# Side-chain swaps in a minibinder for a GSKIP domain-containing protein

A phenylalanine stands out from a helix near the target's C-terminus, with leucines along the following turns and an acidic patch close by. The target is the GSKIP domain-containing protein of Zophobas morio, and the binder is a 77-residue helical minibinder. Every structure and outcome here is computed, and none is measured.

Target sequence: MTEKVLDAENWKLEALAVVKDIENHVKSITVLNGTDQQIYFNLTTIEGNDFCIELSGSGFRVAGKSYNQKSDENEDFFETPYSLLDHVSPSFHKSFGNELLSKLTDLSNKNL

Starting binder: SKEEIKAVVAEYTKKAFGSAKSKGPAGFSESLANGIVEALKKLPPETRKIAIEAFLENLENDENLRPFYSEYKKKLQ

Structure prediction before any mutation:
């Protein structure tokens, strides 16, 4: 078993965790193939805008402004998927706040 | 329960303010943090009190987030 294979599997697992974290805040998100150093997503924002996103040891970056575009442009890295979404999706903060409100309201009704 | 409410608040605080590994404002999102404030204000009174206390405790108890404590305490008064 080589370190490159283990790293690629780890990136896939990390990517699936990211999908679970943000899938409710986007129109769609799909994990693409990756390497031992990075993995990619095709993401459509709530607004309907398409992006290809890179995840690596440096964080999250817009790799392209269309699906499957993996260009190595000098785009800024974001530490979290939330900060990247905040950058590319103007309505994300409303979705984020509405999700929090819904979760806390549900807890209030169930456990108060 | 209070524990469940505090856990959800902590989760969203980390998302808006970044992790302890963040060394500056790169992890912080003012728009997401303001989204938290607006959500907390819309809660029923008992849940709102618990959630605000938890949010402010999260800011106060994390060395990297403590500088935000006074600002958000004022926003939630």

At the start, the binder's first two helices meet the target's Phe96, Leu100 and Leu104, while binder serines hydrogen-bond to its Glu79 and Asp86. Swaps always refer to the binder, and the starting design is the first running best.

## E11D and S29Q

E11D with S29Q leaves a stronger predicted binder. The binder's Gln29, in helix 2, gives up the serine's hydrogen bond and packing against target Asp86, and Asp11, in helix 1, loses a faint touch on target Lys103. These contacts do not explain the gain. The candidate becomes the running best.

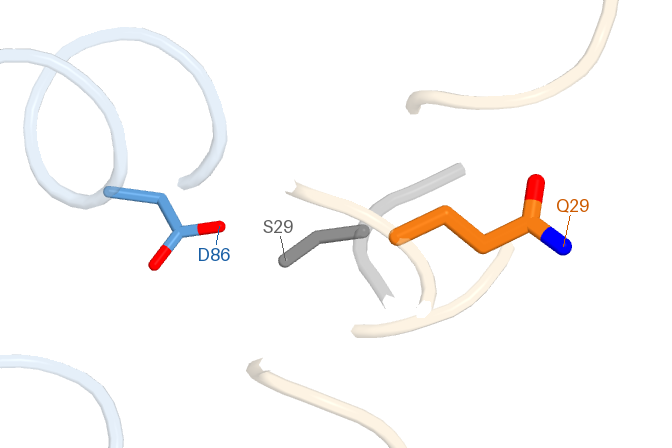
S29Q beside target Asp86, with the old side chain gray, the new one orange and target residues blue. In every panel, a dashed line is a polar contact in that particular model; the text counts only contacts that most of the models share.

## D11E and G35S

Relative to the running best, D11E with G35S strengthens the modelled association. The binder's Gly35, in helix 2, only grazes target His93 and Gly97, whereas serine hydrogen-bonds to the His93 backbone. That bond is the likelier cause, since position 11 merely returns to glutamate and its faint contact. Both swaps carry forward.

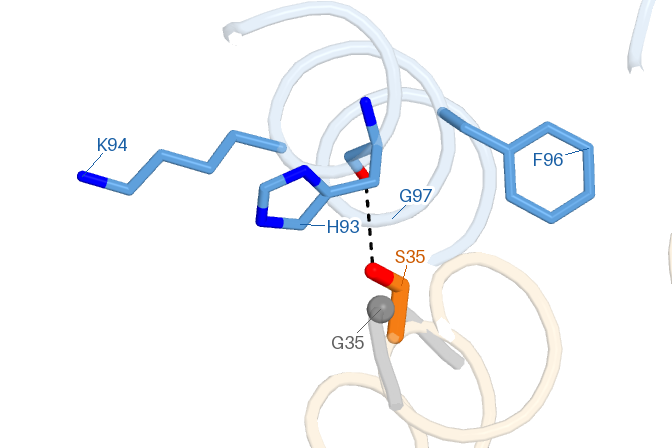
G35S with target His93, Lys94, Phe96 and Gly97.

## I5P and S31R

Introducing I5P and S31R raises predicted binding. In helix 2, Arg31 turns the serine's hydrogen bond with target Asp86 into a salt bridge and still rests on target His93. Pro5, in helix 1, keeps target Leu107 but lets go of Leu104, and the binder's Pro25 settles against target Phe78, Ser83 and Asp86. Charge pairing plausibly helps, though neither swap is tested alone. This is the new running best.

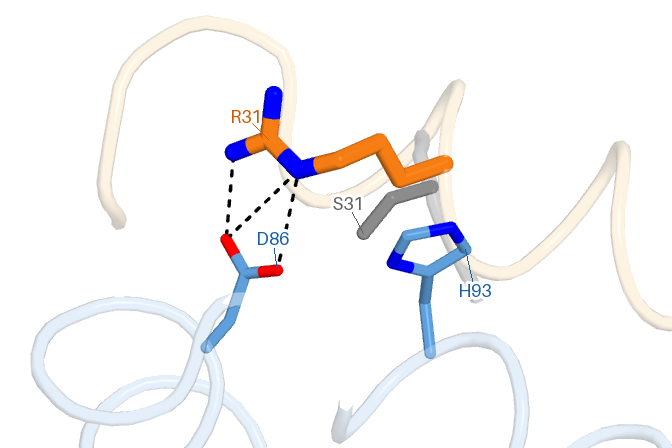
S31R with target Asp86 and His93.

## E4M and S35N

With E4M and S35N, predicted binding is essentially untouched. The binder's Asn35 keeps the bond to the target's His93 backbone and adds further bonding and packing with that residue, suggesting that either small polar side chain serves. Met4, like the glutamate, only brushes target Leu107. The running best stands.

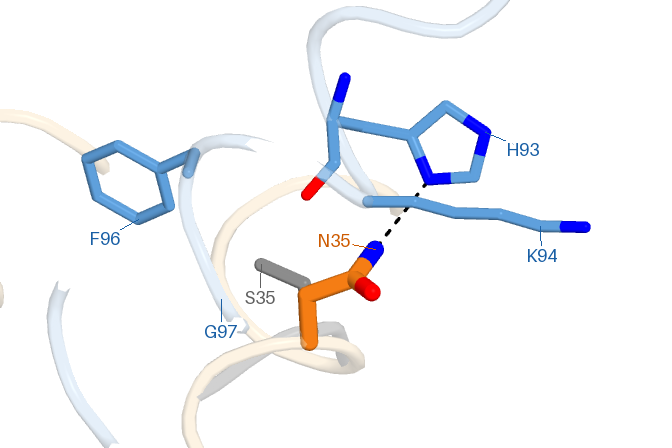
S35N with target His93, Lys94, Phe96 and Gly97.

## E3K and Y12E

E3K with Y12E leaves a weaker predicted binder. Tyr12, in helix 1, lies across target Phe96, Glu99, Leu100 and Lys103, hydrogen-bonding to both charged residues. Glutamate forms a salt bridge with Lys103, but it puts negative charge near Glu99 and lacks the ring, which probably costs more. The binder's Lys3 hardly reaches target Leu107. Neither swap is kept.

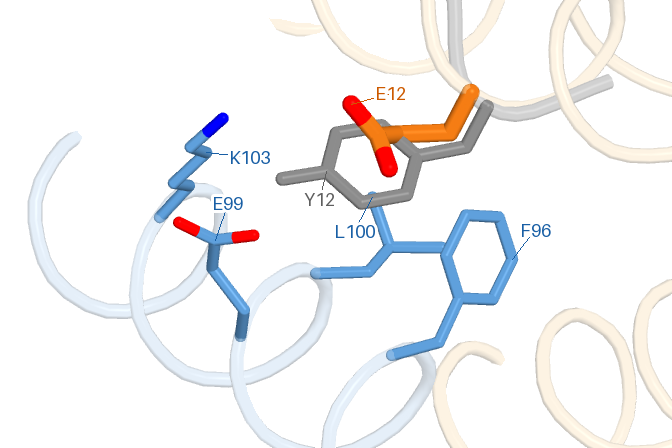
Y12E with target Phe96, Glu99, Leu100 and Lys103.

## L43A and T47S

L43A with T47S does not appreciably alter the modelled association. Loop residue 43 largely withdraws from target Leu101 and Leu104, and Ser47, in helix 3, loses the threonine's hydrogen bond to target Ser108. The binder's Pro44 and Glu46 pick up contacts with Ser108, perhaps compensating. The running best is unchanged.

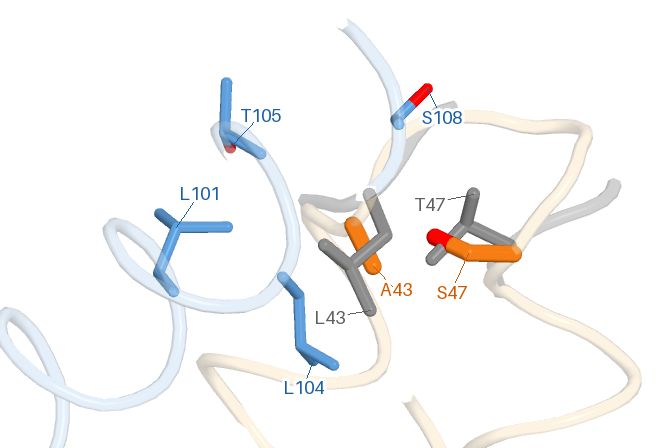
L43A and T47S with target Leu101, Leu104, Thr105 and Ser108.

## E11T and I36W

Introducing E11T and I36W sharply lowers predicted binding. Trp36, in helix 2, meets the same target residues as isoleucine, Phe96 and Leu100, while Thr11 has no steady contact. The binder's Tyr12 loses its bond to target Lys103, and its Pro25 leaves target Ser83 and Asp86. The bulky indole may be displacing the helices. The candidate is dropped.

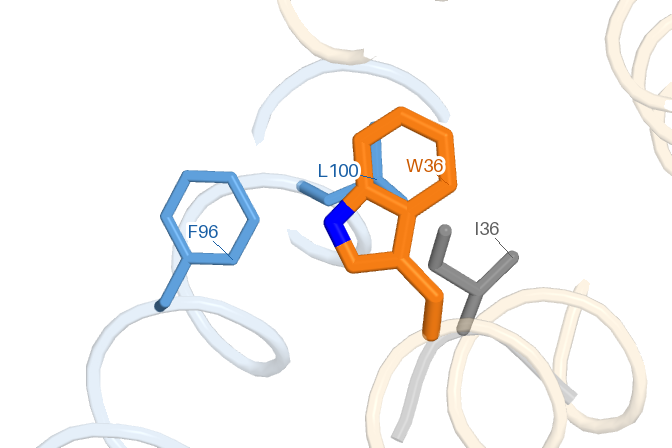
I36W with target Phe96 and Leu100.

## S22R and S35I

With S22R and S35I, predicted binding is badly compromised. The binder's Ile35 rests on target His93 but cannot make the backbone hydrogen bond that serine and asparagine share, and its branched shape may crowd the helix near target Gly97. Loop residue Arg22 lies against target Glu79 as serine does, with no salt bridge. Both swaps are set aside.

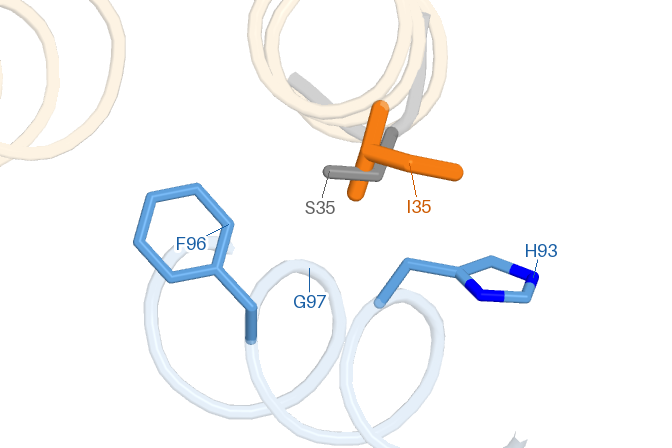
S35I with target His93, Phe96 and Gly97.

## P25E and A39D

P25E with A39D leaves a much weaker predicted binder. Loop residue Pro25 fits against target Phe78, Ser83, Asp86 and His87, and glutamate keeps only Phe78. In helix 2, Asp39 bonds to the target's Asn98 backbone but loses the alanine's contact with Leu100. Acid near Asp86 and charge among leucines could each be costly. Neither swap goes forward.

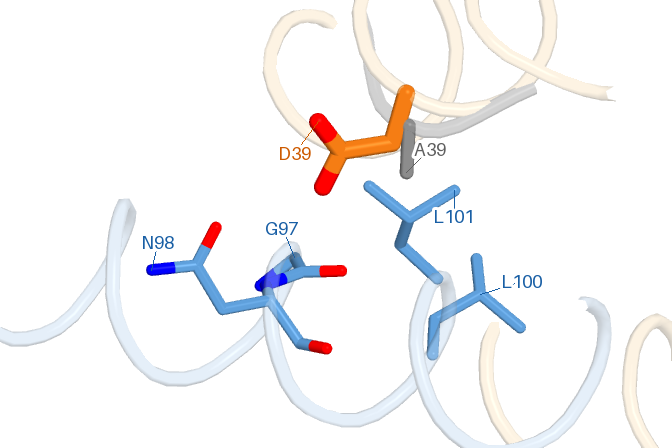
A39D with target Gly97, Asn98, Leu100 and Leu101.

## R31I and L43E

Relative to the running best, R31I with L43E weakens the modelled association. The binder's Ile31 still touches target His93, but the salt bridge to Asp86 is gone and binder Pro25 loses some packing. Glu43 keeps both target leucines and adds hydrogen bonds to Thr105. Since alanine is tolerated at 43, the lost bridge is the likelier cause. The candidate is discarded.

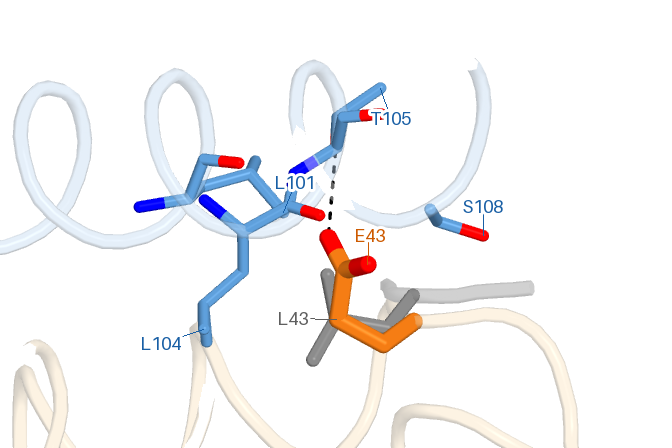
L43E with target Leu101, Leu104, Thr105 and Ser108.

## E11N and L43D

Introducing E11N and L43D leaves predicted binding about intact. The binder's Asp43 keeps target Leu104 and loses Leu101, while binder Pro44 and Glu46 move against target Ser108. Asn11 makes no steady contact. This loop seems able to accommodate an acid, which again points to R31I in the previous candidate. The running best stays.

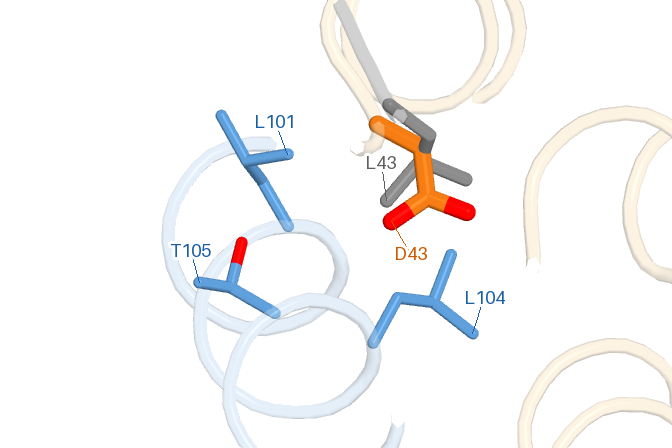
L43D with target Leu101, Leu104 and Thr105.

## K15L and K23M

With K15L and K23M, predicted binding barely moves. Leu15, in helix 1, forfeits the lysine's salt bridge with target Asp21 but still lies on Tyr82 and Phe96, so packing may matter more here than charge. Met23 loses only glancing contacts with the target's loop. The swaps are not adopted.

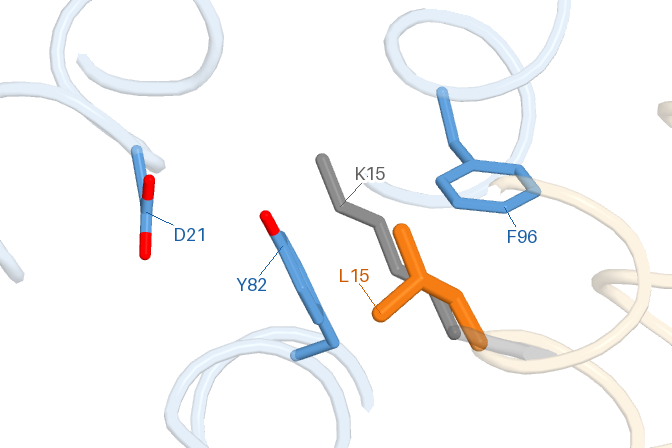
K15L with target Asp21, Tyr82 and Phe96.

## V9N and Y12N

V9N with Y12N leaves a far weaker predicted binder, for which no reliable bound arrangement emerges. In the running best, Val9 covers target Leu104 and Tyr12 covers target Phe96 and Leu100. Small amides probably strip helix 1 of its hydrophobic grip, though their contacts cannot be read. The candidate is dropped.

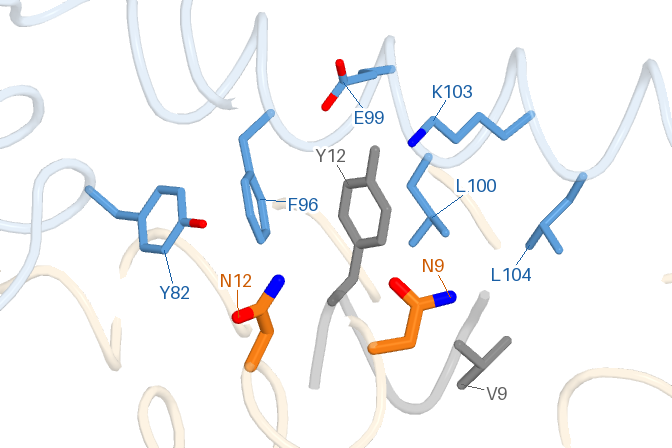
Y12N and V9N laid onto the earlier design's pose, with target Phe96, Leu100, Lys103 and Leu104.

## K23R and F28H

K23R with F28H makes little difference to the modelled association. In helix 2, His28 gives up the phenylalanine's contact with target Tyr82, gains Phe78 and His87, and hydrogen-bonds to Asp86. This may offset the packing that binder Pro25 loses. Arg23 has no steady partner. The running best holds.

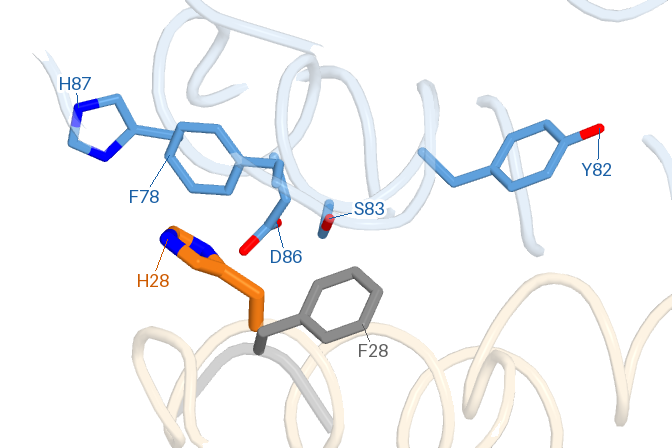
F28H with target Phe78, Tyr82, Ser83, Asp86 and His87.

## Y12V and K15P

Introducing Y12V and K15P greatly lowers predicted binding. The binder's Val12 still touches target Phe96 and Leu100 but no longer reaches Glu99 or Lys103. Pro15 keeps target Tyr82 and loses Asp21 and Phe96. Lacking a backbone amide hydrogen, proline may also distort helix 1, so both swaps are suspect. Neither is retained.

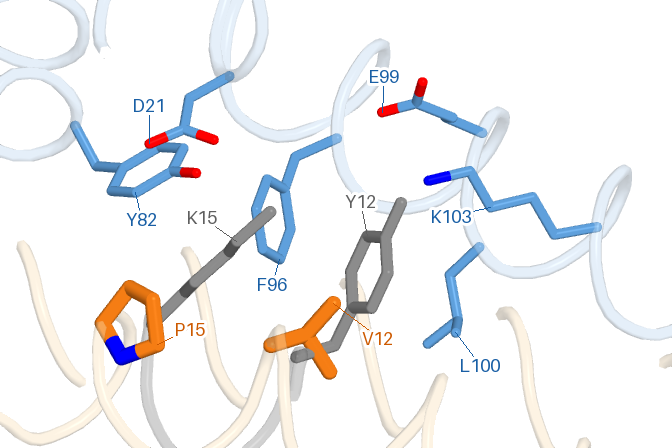
Y12V and K15P with target Asp21, Tyr82, Phe96, Glu99, Leu100 and Lys103.

## V9T and K23R

With V9T and K23R, predicted binding is much the same. The binder's Thr9 only grazes target Leu104, where valine packs firmly, but its similar shape seems sufficient. Arg23 skims target Phe77 and Glu79, much as lysine does. The running best remains.

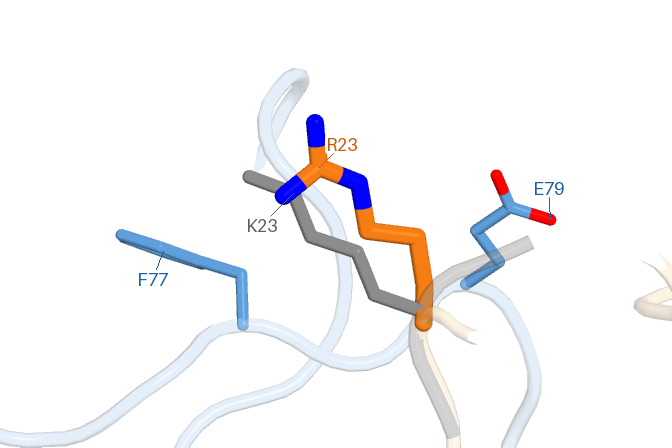
K23R with target Phe77 and Glu79.

## E3R and L40F

E3R with L40F leaves an about equally good predicted binder. Arg3, previously a glutamate with no steady contact, reaches target Leu107, and Phe40, in helix 2, presses on target Leu104 where leucine only brushes it. Extra contact at this end apparently adds little, and the swaps are not carried forward.

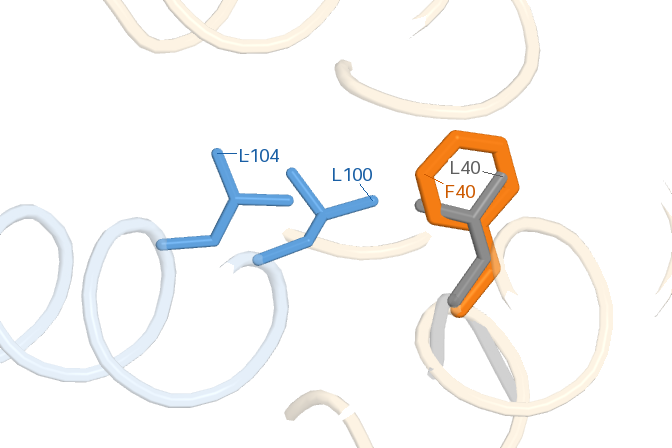
L40F with target Leu100 and Leu104.

## A16N and P44L

Relative to the running best, A16N with P44L markedly weakens the modelled association. Ala16, in helix 1, loses a light touch on target Phe96, and loop residue Pro44 loses one on target Ser108. Such small changes do not explain the drop, which may instead involve the binder's own fold. The candidate is set aside.

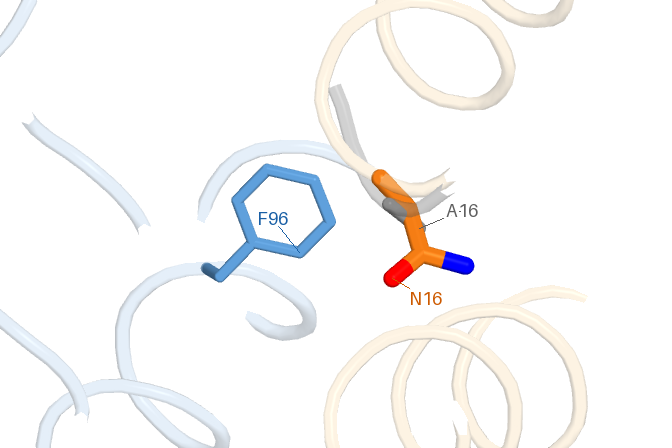
A16N beside target Phe96.

## What the target wants

The best design overall is the third candidate, which differs from the start by I5P, S29Q, S31R and G35S. It is predicted to bind far better, with a confidently modelled interface.

Final binder: SKEEPKAVVAEYTKKAFGSAKSKGPAGFQERLANSIVEALKKLPPETRKIAIEAFLENLENDENLRPFYSEYKKKLQ

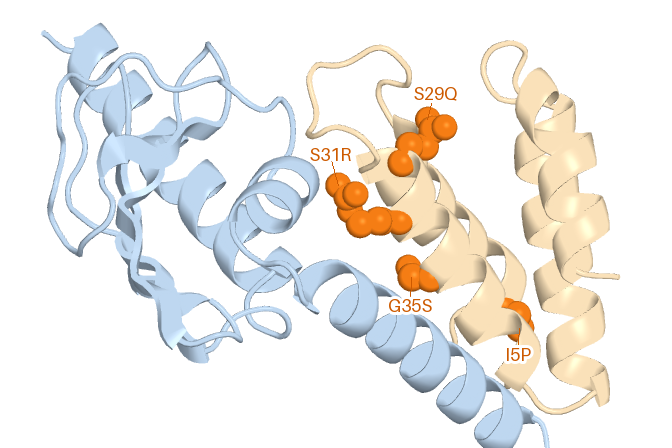
The final complex, with the target pale blue, the binder pale orange and side chains that differ from the start as orange spheres.

The predictions favor a hydrophobic cover over the target's Phe96 and Leu100, supplied by binder Tyr12, Leu32, Ile36 and Ala39. Tyrosine suits position 12 because it also bonds to target Glu99 and Lys103, and every candidate replacing it fares worse. Beside this core, the favored binder has arginine at 31 facing target Asp86, serine or asparagine at 35 bonding to the His93 backbone, and Pro25 with a ring at 28 against the Ser83 region. Binder positions 23 and 43 tolerate varied side chains.

The predictions argue against great bulk at 36, a branched hydrophobe at 35, acids at 12, 25 or 39, proline at 15, and changing Ala16 and Pro44 together. Because the swaps come in pairs, each single-position preference remains an inference.